Mutating a nanobody against a Maritimibacter DUF4440 protein

The target is a DUF4440 domain-containing protein from Maritimibacter: MTSLDDTPAAESLWAEEENFWLEGPDFYRAHMVPDAVMDFPEPTGLLKGEQVLNALENAPRWDSVSFFDRDVEKLGNKARLTYRAEGKRDGVAAYVAKCESVYVKSAGDWLLTCHKQVPLER

The starting nanobody, numbered sequentially rather than by an antibody scheme, is: ELQLVESGGGLVQAGGSLTVSCAASGFTFSYYLMHWSRQAPGKERELVATILTDGSTNYADTVKGRFTISRDNAKNTLYLQMNSLKPEDTAMYYCARTEFPDPQKTYWGQGTQVTVSG

A model of the two together, with the target as the first chain:
Amino acid sequence: MTSLDDTPAAESLWAEEENFWLEGPDFYRAHMVPDAVMDFPEPTGLLKGEQVLNALENAPRWDSVSFFDRDVEKLGNKARLTYRAEGKRDGVAAYVAKCESVYVKSAGDWLLTCHKQVPLER
Amino acid sequence: ELQLVESGGGLVQAGGSLTVSCAASGFTFSYYLMHWSRQAPGKERELVATILTDGSTNYADTVKGRFTISRDNAKNTLYLQMNSLKPEDTAMYYCARTEFPDPQKTYWGQGTQVTVSG
């Protein structure tokens, strides 16, 4: 059950979330707070701020991503997205993870403050 | 062909120090985040330390202040200096490179055993 699934604000957040999977460092710098925290699976682990951008510098991006079991919880200027992602690269086995992202609205824009991925077993 | 070969493990007394190293080949070492993880018998593998391409580092809370990760890009070698060793640090230590963002593409070395007695 989501409280915001069909609103323009919710669809804007899901579009922004998708771009964090598909886009590179320029998108991240423009759409996350400077000290955003991203908790990636081992061995990468926790990255903060400029470390996230550094990790992306030479990294490939997902060719496509699909989101399932989407939920948005919005309270004031914060929004929490939870979902199961399926990311694909090179036409081989998909990467599946349970994910959570928190955004804050600042000066009219939604900016990512934290993100977590927990891989799911087949 | 990508290879990660750890060395320098051994038996050390509690309170002692040891450096393990990882020789990397088959890829442009300086372009990648590098990691040390460890696995004790009967436990899941855990992240120990990460070093980014700009030299910044992250550490697990259990080793912070005692362990230092470093890299020598000219020698394609990753290091872990371990000080103030405890019996709880006993584990197989693995060098790793992930193909961020896909953890399914992580490349692991074969590991080097560190045993802390006392």
């Amino acid at each position: 059950m989501t409280s915001l699934d069909d609103t323009p604000a919710a669809e804007s957040l899901w579009a922004e979330e998708e771009n964090f999977w598909l886009e590179g460092p320029d998108f991240y710098r423009a759409h996350m707070v400077p000290d955003a925290v991203m908790d990636f699976p081992e061995p990468t682990g926790l990255l903060k701020g400029e470390q996230v951008l550094n990790a992306l510098e030479n990294a490939p991006r997902w060719d496509s991503v699909s989101f399932f079991d989407r939920d948005v919880e919005k309270l004031g200027n914060k929004a929490r997205l939870t979902y199961r992602a399926e990311g694909k690269r090179d036409g081989v086995a998909a990467y599946v993870a349970k994910c959570e992202s928190v955004y804050v609205k600042s000066a009219g824009d939604w900016l990512l403050t934290c993100h977590k991925q927990v891989p799911l077993e087949r | 062909e990508l290879q990660l070969v750890e060395s320098g493990g051994g038996l050390v007394q509690a309170g002692g120090s040891l450096t393990v190293s990882c020789a990397a080949s088959g890829f442009t070492f300086s372009y990648y985040l590098m990691h040390w993880s460890r696995q004790a018998p009967g436990k899941e593998r855990e992240l120990v330390a990460t070093i980014l391409t700009d030299g910044s580092t992250n550490y697990a809370d259990t080793v912070k202040g005692r362990f230092t990760i470093s890299r020598d890009n000219a020698k394609n070698t990753l290091y872990l200096q371990m000080n103030s060793l405890k019996p709880e640090d006993t584990a197989m230590y693995y060098c790793a490179r992930t193909e961020f963002p896909d953890p399914q593409k992580t490349y692991w070395g074969q590991g080097t055993q560190v045993t802390v007695s006392g």

All structures and binding outcomes here are computed predictions, untested by experiment.

The first trial scores T53L+D54S, and the predicted verdict is strongly detrimental. In the starting binder's CDR2 loop, T53 hydrogen-bonds to target N54, and D54 rests against the same residue. The variant cannot be placed reliably on the target. Leucine lacks threonine's hydroxyl, which may matter, but the effects of the two mutations cannot be separated.

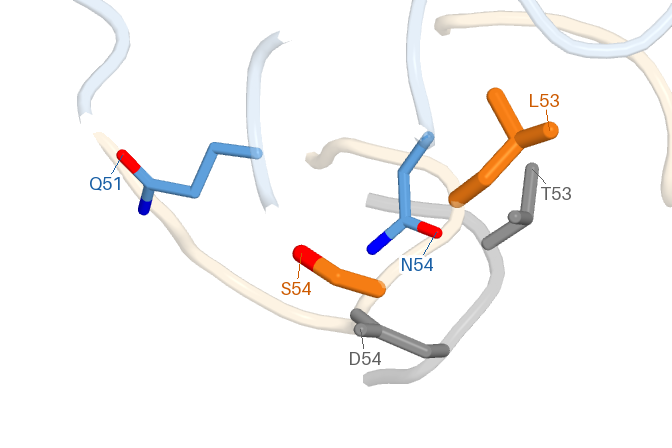
T53L+D54S near target Q51 and N54, with old side chains gray, new ones orange and target residues blue. Throughout, dashed lines are the polar contacts of just the one model drawn; some don't hold up in repeat predictions, and the text doesn't count them.

For H35L+Q104I, binding probably deteriorates sharply. Binder H35, in CDR1, hydrogen-bonds to the backbone of target P43 and touches P43 and T44, while Q104, in CDR3, lies against target Y95. Both polar side chains become purely hydrophobic, and no dependable complex emerges to show which change matters.

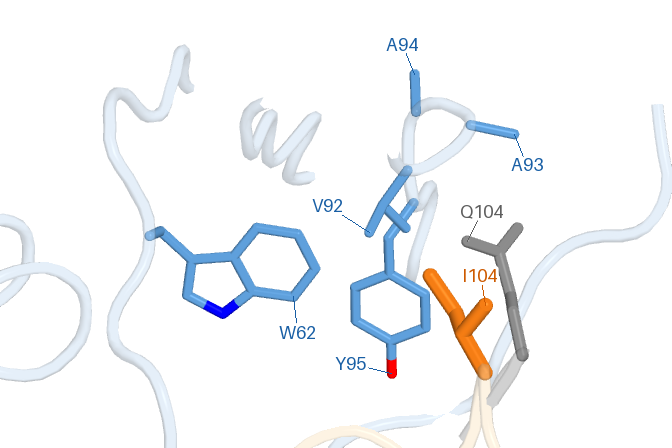
Q104I near target A93, A94 and Y95.

With L33M, the binder is likely tighter than the running best. In CDR1, L33 touches only target A55, whereas methionine keeps that contact and also reaches target T44. Its longer, flexible side chain plausibly fills the space better than branched leucine. L33M is carried forward.

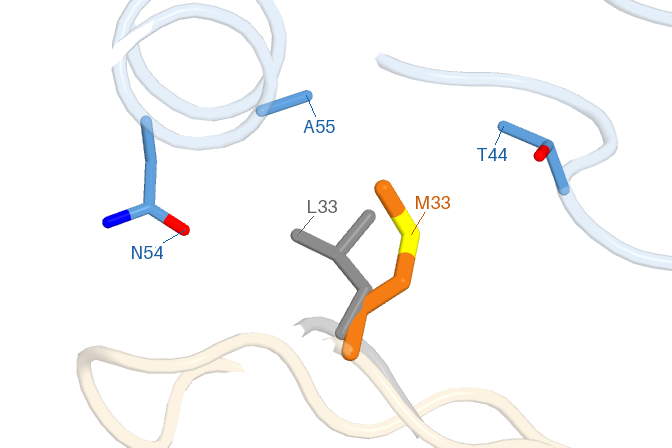
L33M near target T44, N54 and A55.

Checked in silico, T98K looks like a major downgrade. Binder T98, in CDR3, sits against target P43, and the lysine variant finds no convincing binding position. A long, charged side chain probably fits poorly beside a proline ring that offers it no opposite charge.

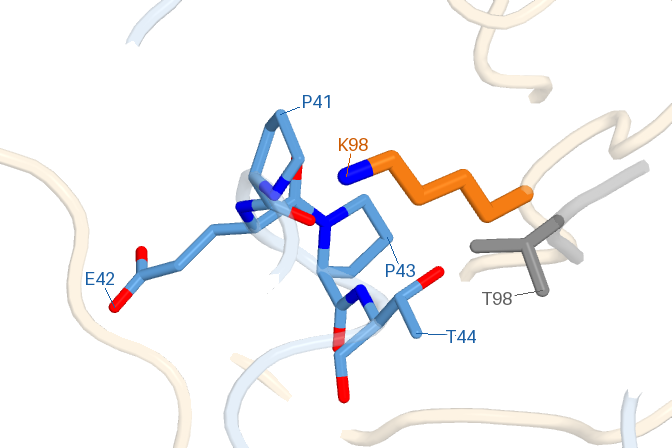
T98K laid onto the earlier design's pose, near target P41 through T44.

Under F100E+P101L, predicted binding is far worse. In CDR3, F100 nestles among target F40, T44, A55 and L56, and P101 meets target P60 and W62. The variant's placement is uncertain. Burying a carboxylate in that largely nonpolar patch should be costly, though losing proline's rigidity could also disturb the loop.

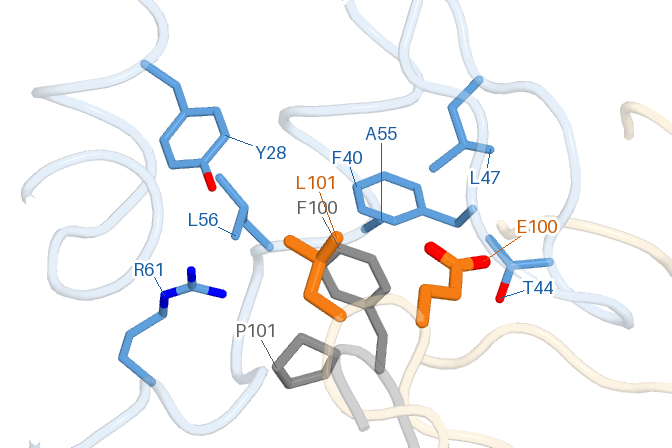
F100E+P101L near target F40, T44, A55, L56 and R61.

Computationally, the binder carrying P103Y compares unfavorably with the running best. Tyrosine at this CDR3 position touches target P41 and Y95 just as proline does, and binder F100 gains a contact with target A59. These contacts do not explain the decline.

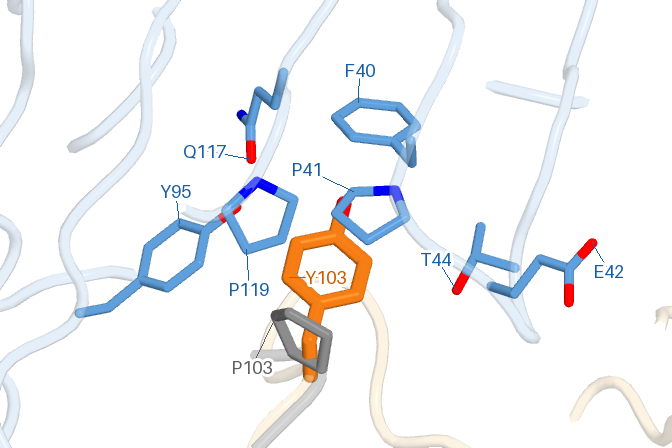
P103Y near target P41, Y95 and P119.

The next trial scores Q104R, and the predicted verdict is beneficial. In the running best, Q104 lies against target Y95 and hydrogen-bonds to the backbone of target A93. Arginine preserves both interactions and adds a bond to the backbone of target A94, probably because its guanidinium group is well suited to engaging neighboring carbonyls. Binder F100 and P101 also pick up target A59 and R61, respectively. Q104R joins L33M in the running best.

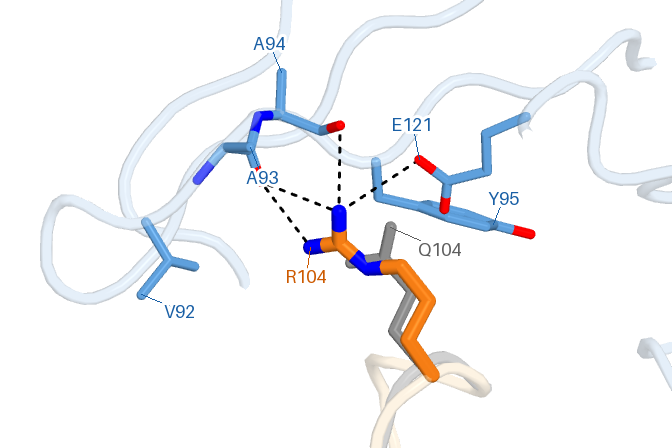
Q104R near target A93, A94 and Y95.

For D102Y, binding probably deteriorates greatly. In CDR3, D102 touches target W62; tyrosine also reaches target P60 and R89, and hydrogen-bonds to R89 and the R61 backbone. Elsewhere, however, binder T98 loses target P43, binder P101 loses target R61, and binder R104 loses its bond to target A93. The bulky ring may win its own contacts by displacing the rest of the loop.

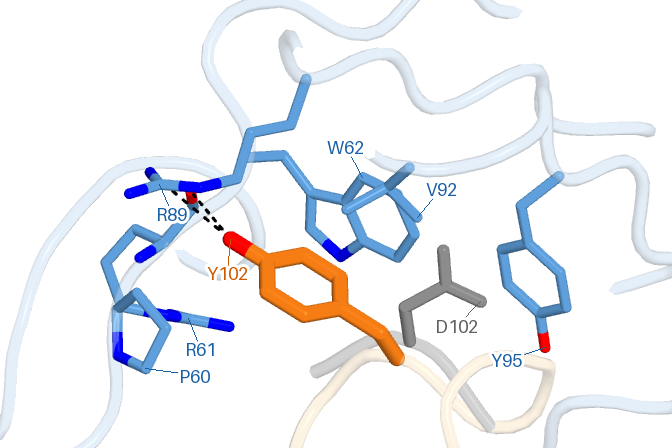
D102Y near target P60, R61, W62 and R89.

With L52Q+P103Y, the binder is likely tighter than the running best. In CDR2, L52 rests on target L47, Q51 and N54, whereas glutamine concentrates on Q51 and hydrogen-bonds to it. Binder D54 and S56 now bond to target Q51 too. Y103 adds target P119 to its contacts with P41 and Y95, and binder T98 gains target T44. In exchange, binder H35 loses its bond to target P43 and its contact with T44, and binder T53 loses its backbone bond to target N54.

Since P103Y alone fares worse in an earlier design, the new polar network may be what tips the balance. But L52Q is not tested alone, and R104 has arrived in the meantime, so neither mutation can take the credit. Both are carried forward.

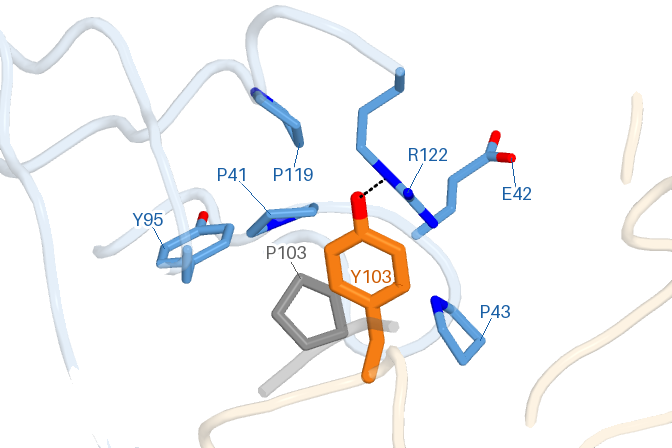
P103Y near target P41, P43, Y95 and P119.

Checked in silico, T98R looks like a severe downgrade. Binder T98 now touches target P43 and T44, and arginine leaves the complex without a trustworthy arrangement. Together with the lysine result, this suggests that the site cannot accommodate a long, positive side chain.

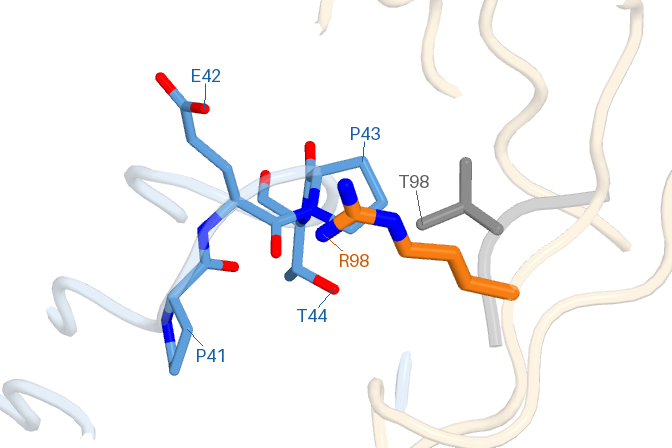
T98R laid onto the earlier design's pose, near target P41 through T44.

Under H35D+Y103H, modelled binding is much worse. Aspartate puts a negative charge where H35 meets target P43, and histidine offers a smaller, more polar ring where Y103 spans target P41, Y95 and P119. Either could weaken packing on this proline-rich surface, but there is no reliable structure to inspect.

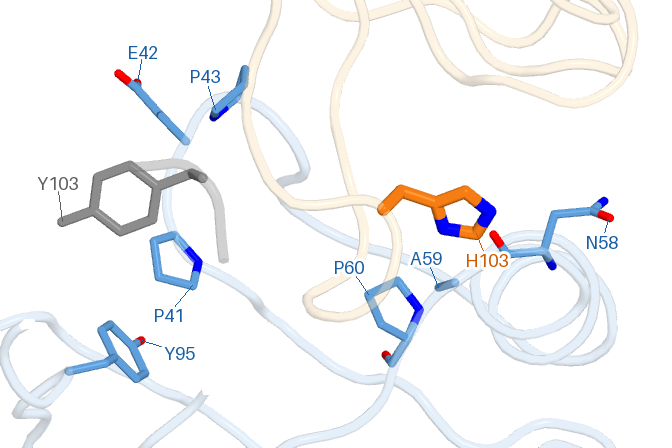
Y103H laid onto the earlier design's pose, near target P41, Y95 and P119.

Computationally, S56Y binds less favorably than the running best. Tyrosine at this CDR2 position trades serine's hydrogen bond to target Q51 for simple packing. Binder Q52 loses its hold on Q51, and binder M33 leaves target A55. New contacts from binder M33 and T50 to target P43, and a bond from binder D54 to target N54, apparently fail to compensate for the disrupted network.

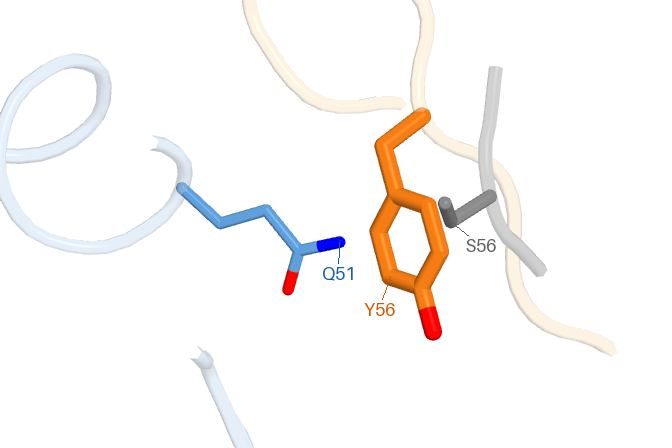
S56Y near target Q51.

Scoring M33T+R104F gives a strongly detrimental prediction. Threonine is probably too short to span target T44 and A55 as methionine does, and phenylalanine cannot reproduce arginine's bonds to the backbone of target A93 and A94. The variant has no well-defined placement, and either mutation could be responsible.

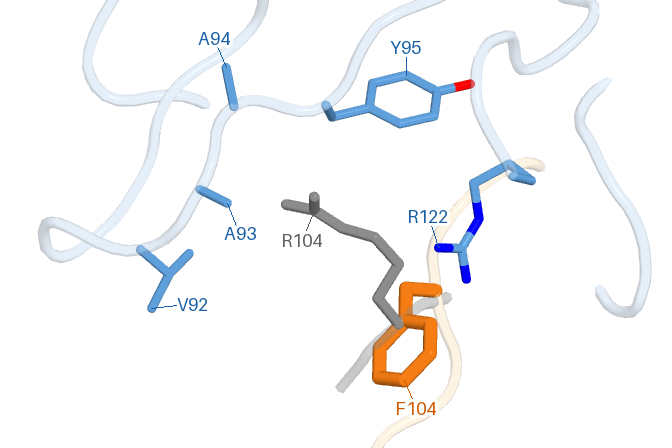
R104F laid onto the earlier design's pose, near target A93, A94 and Y95.

For S56L+D102E, binding probably deteriorates steeply. Leucine touches target Q51 but cannot keep serine's hydrogen bond. Glutamate meets target V92 where aspartate meets W62, and binder K105 loses its salt bridge to target D90. Even one extra methylene at position 102 may shift the loop, although this pairing does not isolate that effect.

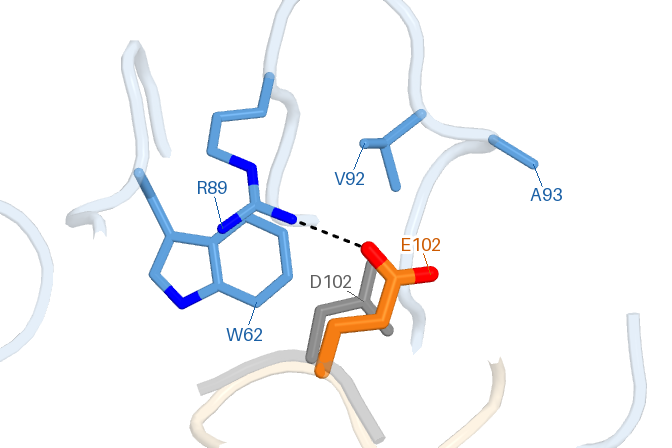
D102E near target W62, R89 and V92.

With R104Y, the binder is likely far looser than the running best. Arginine's interactions with target A93, A94 and Y95 vanish, and tyrosine finds no lasting partner. Binder M33, D102 and K105 also lose target T44, W62 and D90, respectively, although binder E99 gains a backbone bond to target T44 and binder F100 reaches target L47. This single mutation supports the idea that arginine anchors CDR3 in a way an aromatic ring does not.

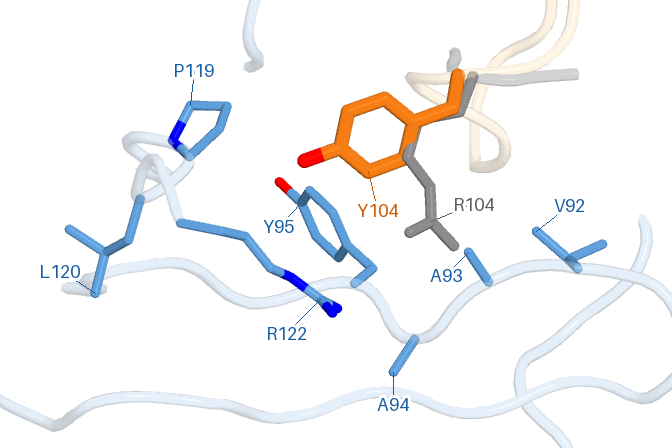
R104Y near target A93, A94 and Y95.

Checked in silico, Y31N looks like a downgrade. Both side chains at this CDR1 position touch target N58, but the salt bridge between binder K105 and target D90 disappears. The smaller asparagine may cover less surface, though the contacts give no clear explanation.

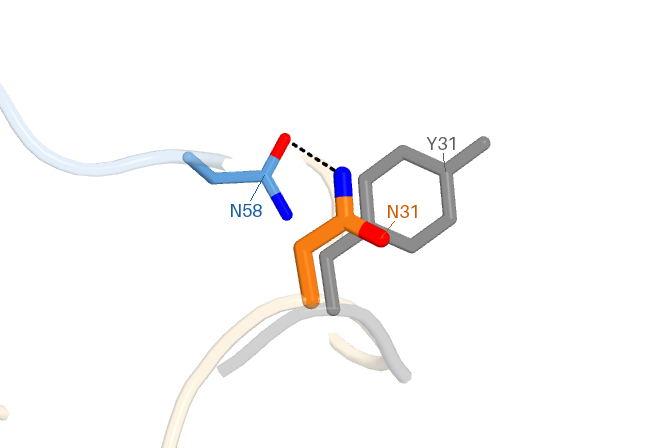
Y31N near target N58.

Under Q52I+Y103N, predicted binding is worse. Isoleucine touches target L47 and Q51 but gives up the hydrogen bond to Q51. Asparagine leaves target P41, Y95 and P119 to touch P43 and bond to the E42 backbone. Binder T50 gains a bond to the backbone of target P43, while binder M33 loses target A55 and binder K105 loses target D90. The new interactions seem a poor exchange for the old, with neither mutation singled out.

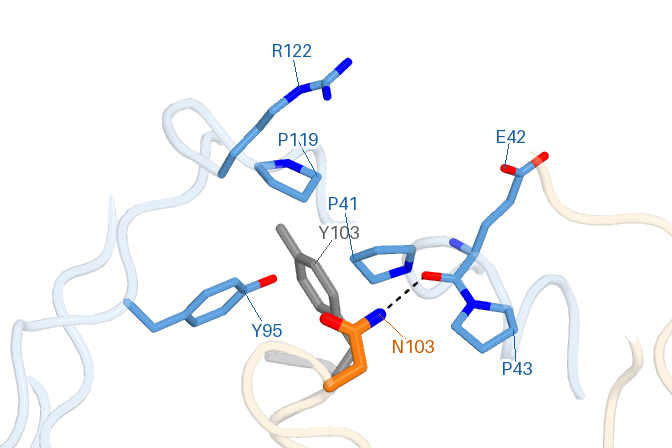
Y103N near target P41, E42, P43, Y95 and P119.

The best design overall carries L33M+L52Q+P103Y+Q104R, has a confidently modelled interface, and is predicted to bind far better than the start: ELQLVESGGGLVQAGGSLTVSCAASGFTFSYYMMHWSRQAPGKERELVATIQTDGSTNYADTVKGRFTISRDNAKNTLYLQMNSLKPEDTAMYYCARTEFPDYRKTYWGQGTQVTVSG

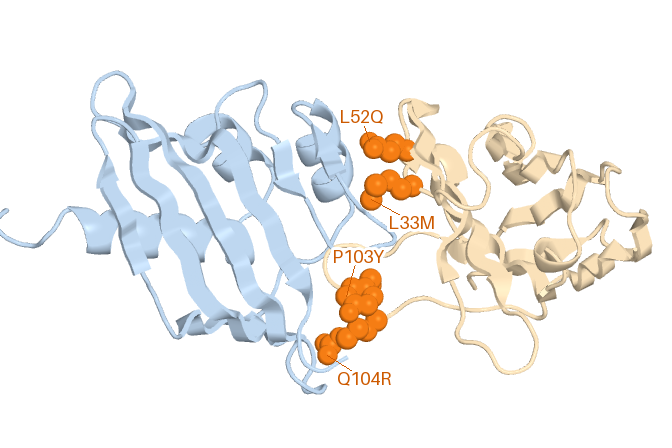
The final complex, with the target pale blue, the binder pale orange and the side chains of L33M+L52Q+P103Y+Q104R as orange spheres.

Against this target, the predictions favor close packing flanked by hydrogen bonds. Binder F100 covers the patch formed by target F40, T44, A55 and L56, with flexible M33 alongside, while binder P101 and D102 meet target W62 and binder H35 meets target P43. Arginine at binder position 104 engages the backbone of target A93 and A94, and polar Q52, D54 and S56 on the binder surround target Q51. Tyrosine is preferred to asparagine at binder position 31, and succeeds at 103 only in the company of Q52 and R104. The gains from M33 and R104 rest on single mutations, whereas the case for keeping H35, F100 and P101 comes only from paired ones.

The predictions argue against long, positive side chains at binder position 98, bulky replacements at 56 and 102, and aromatic rings at 104. They favor keeping T98, S56 and D102 compact, probably because a larger side chain can cost its neighbors more than it gains for itself.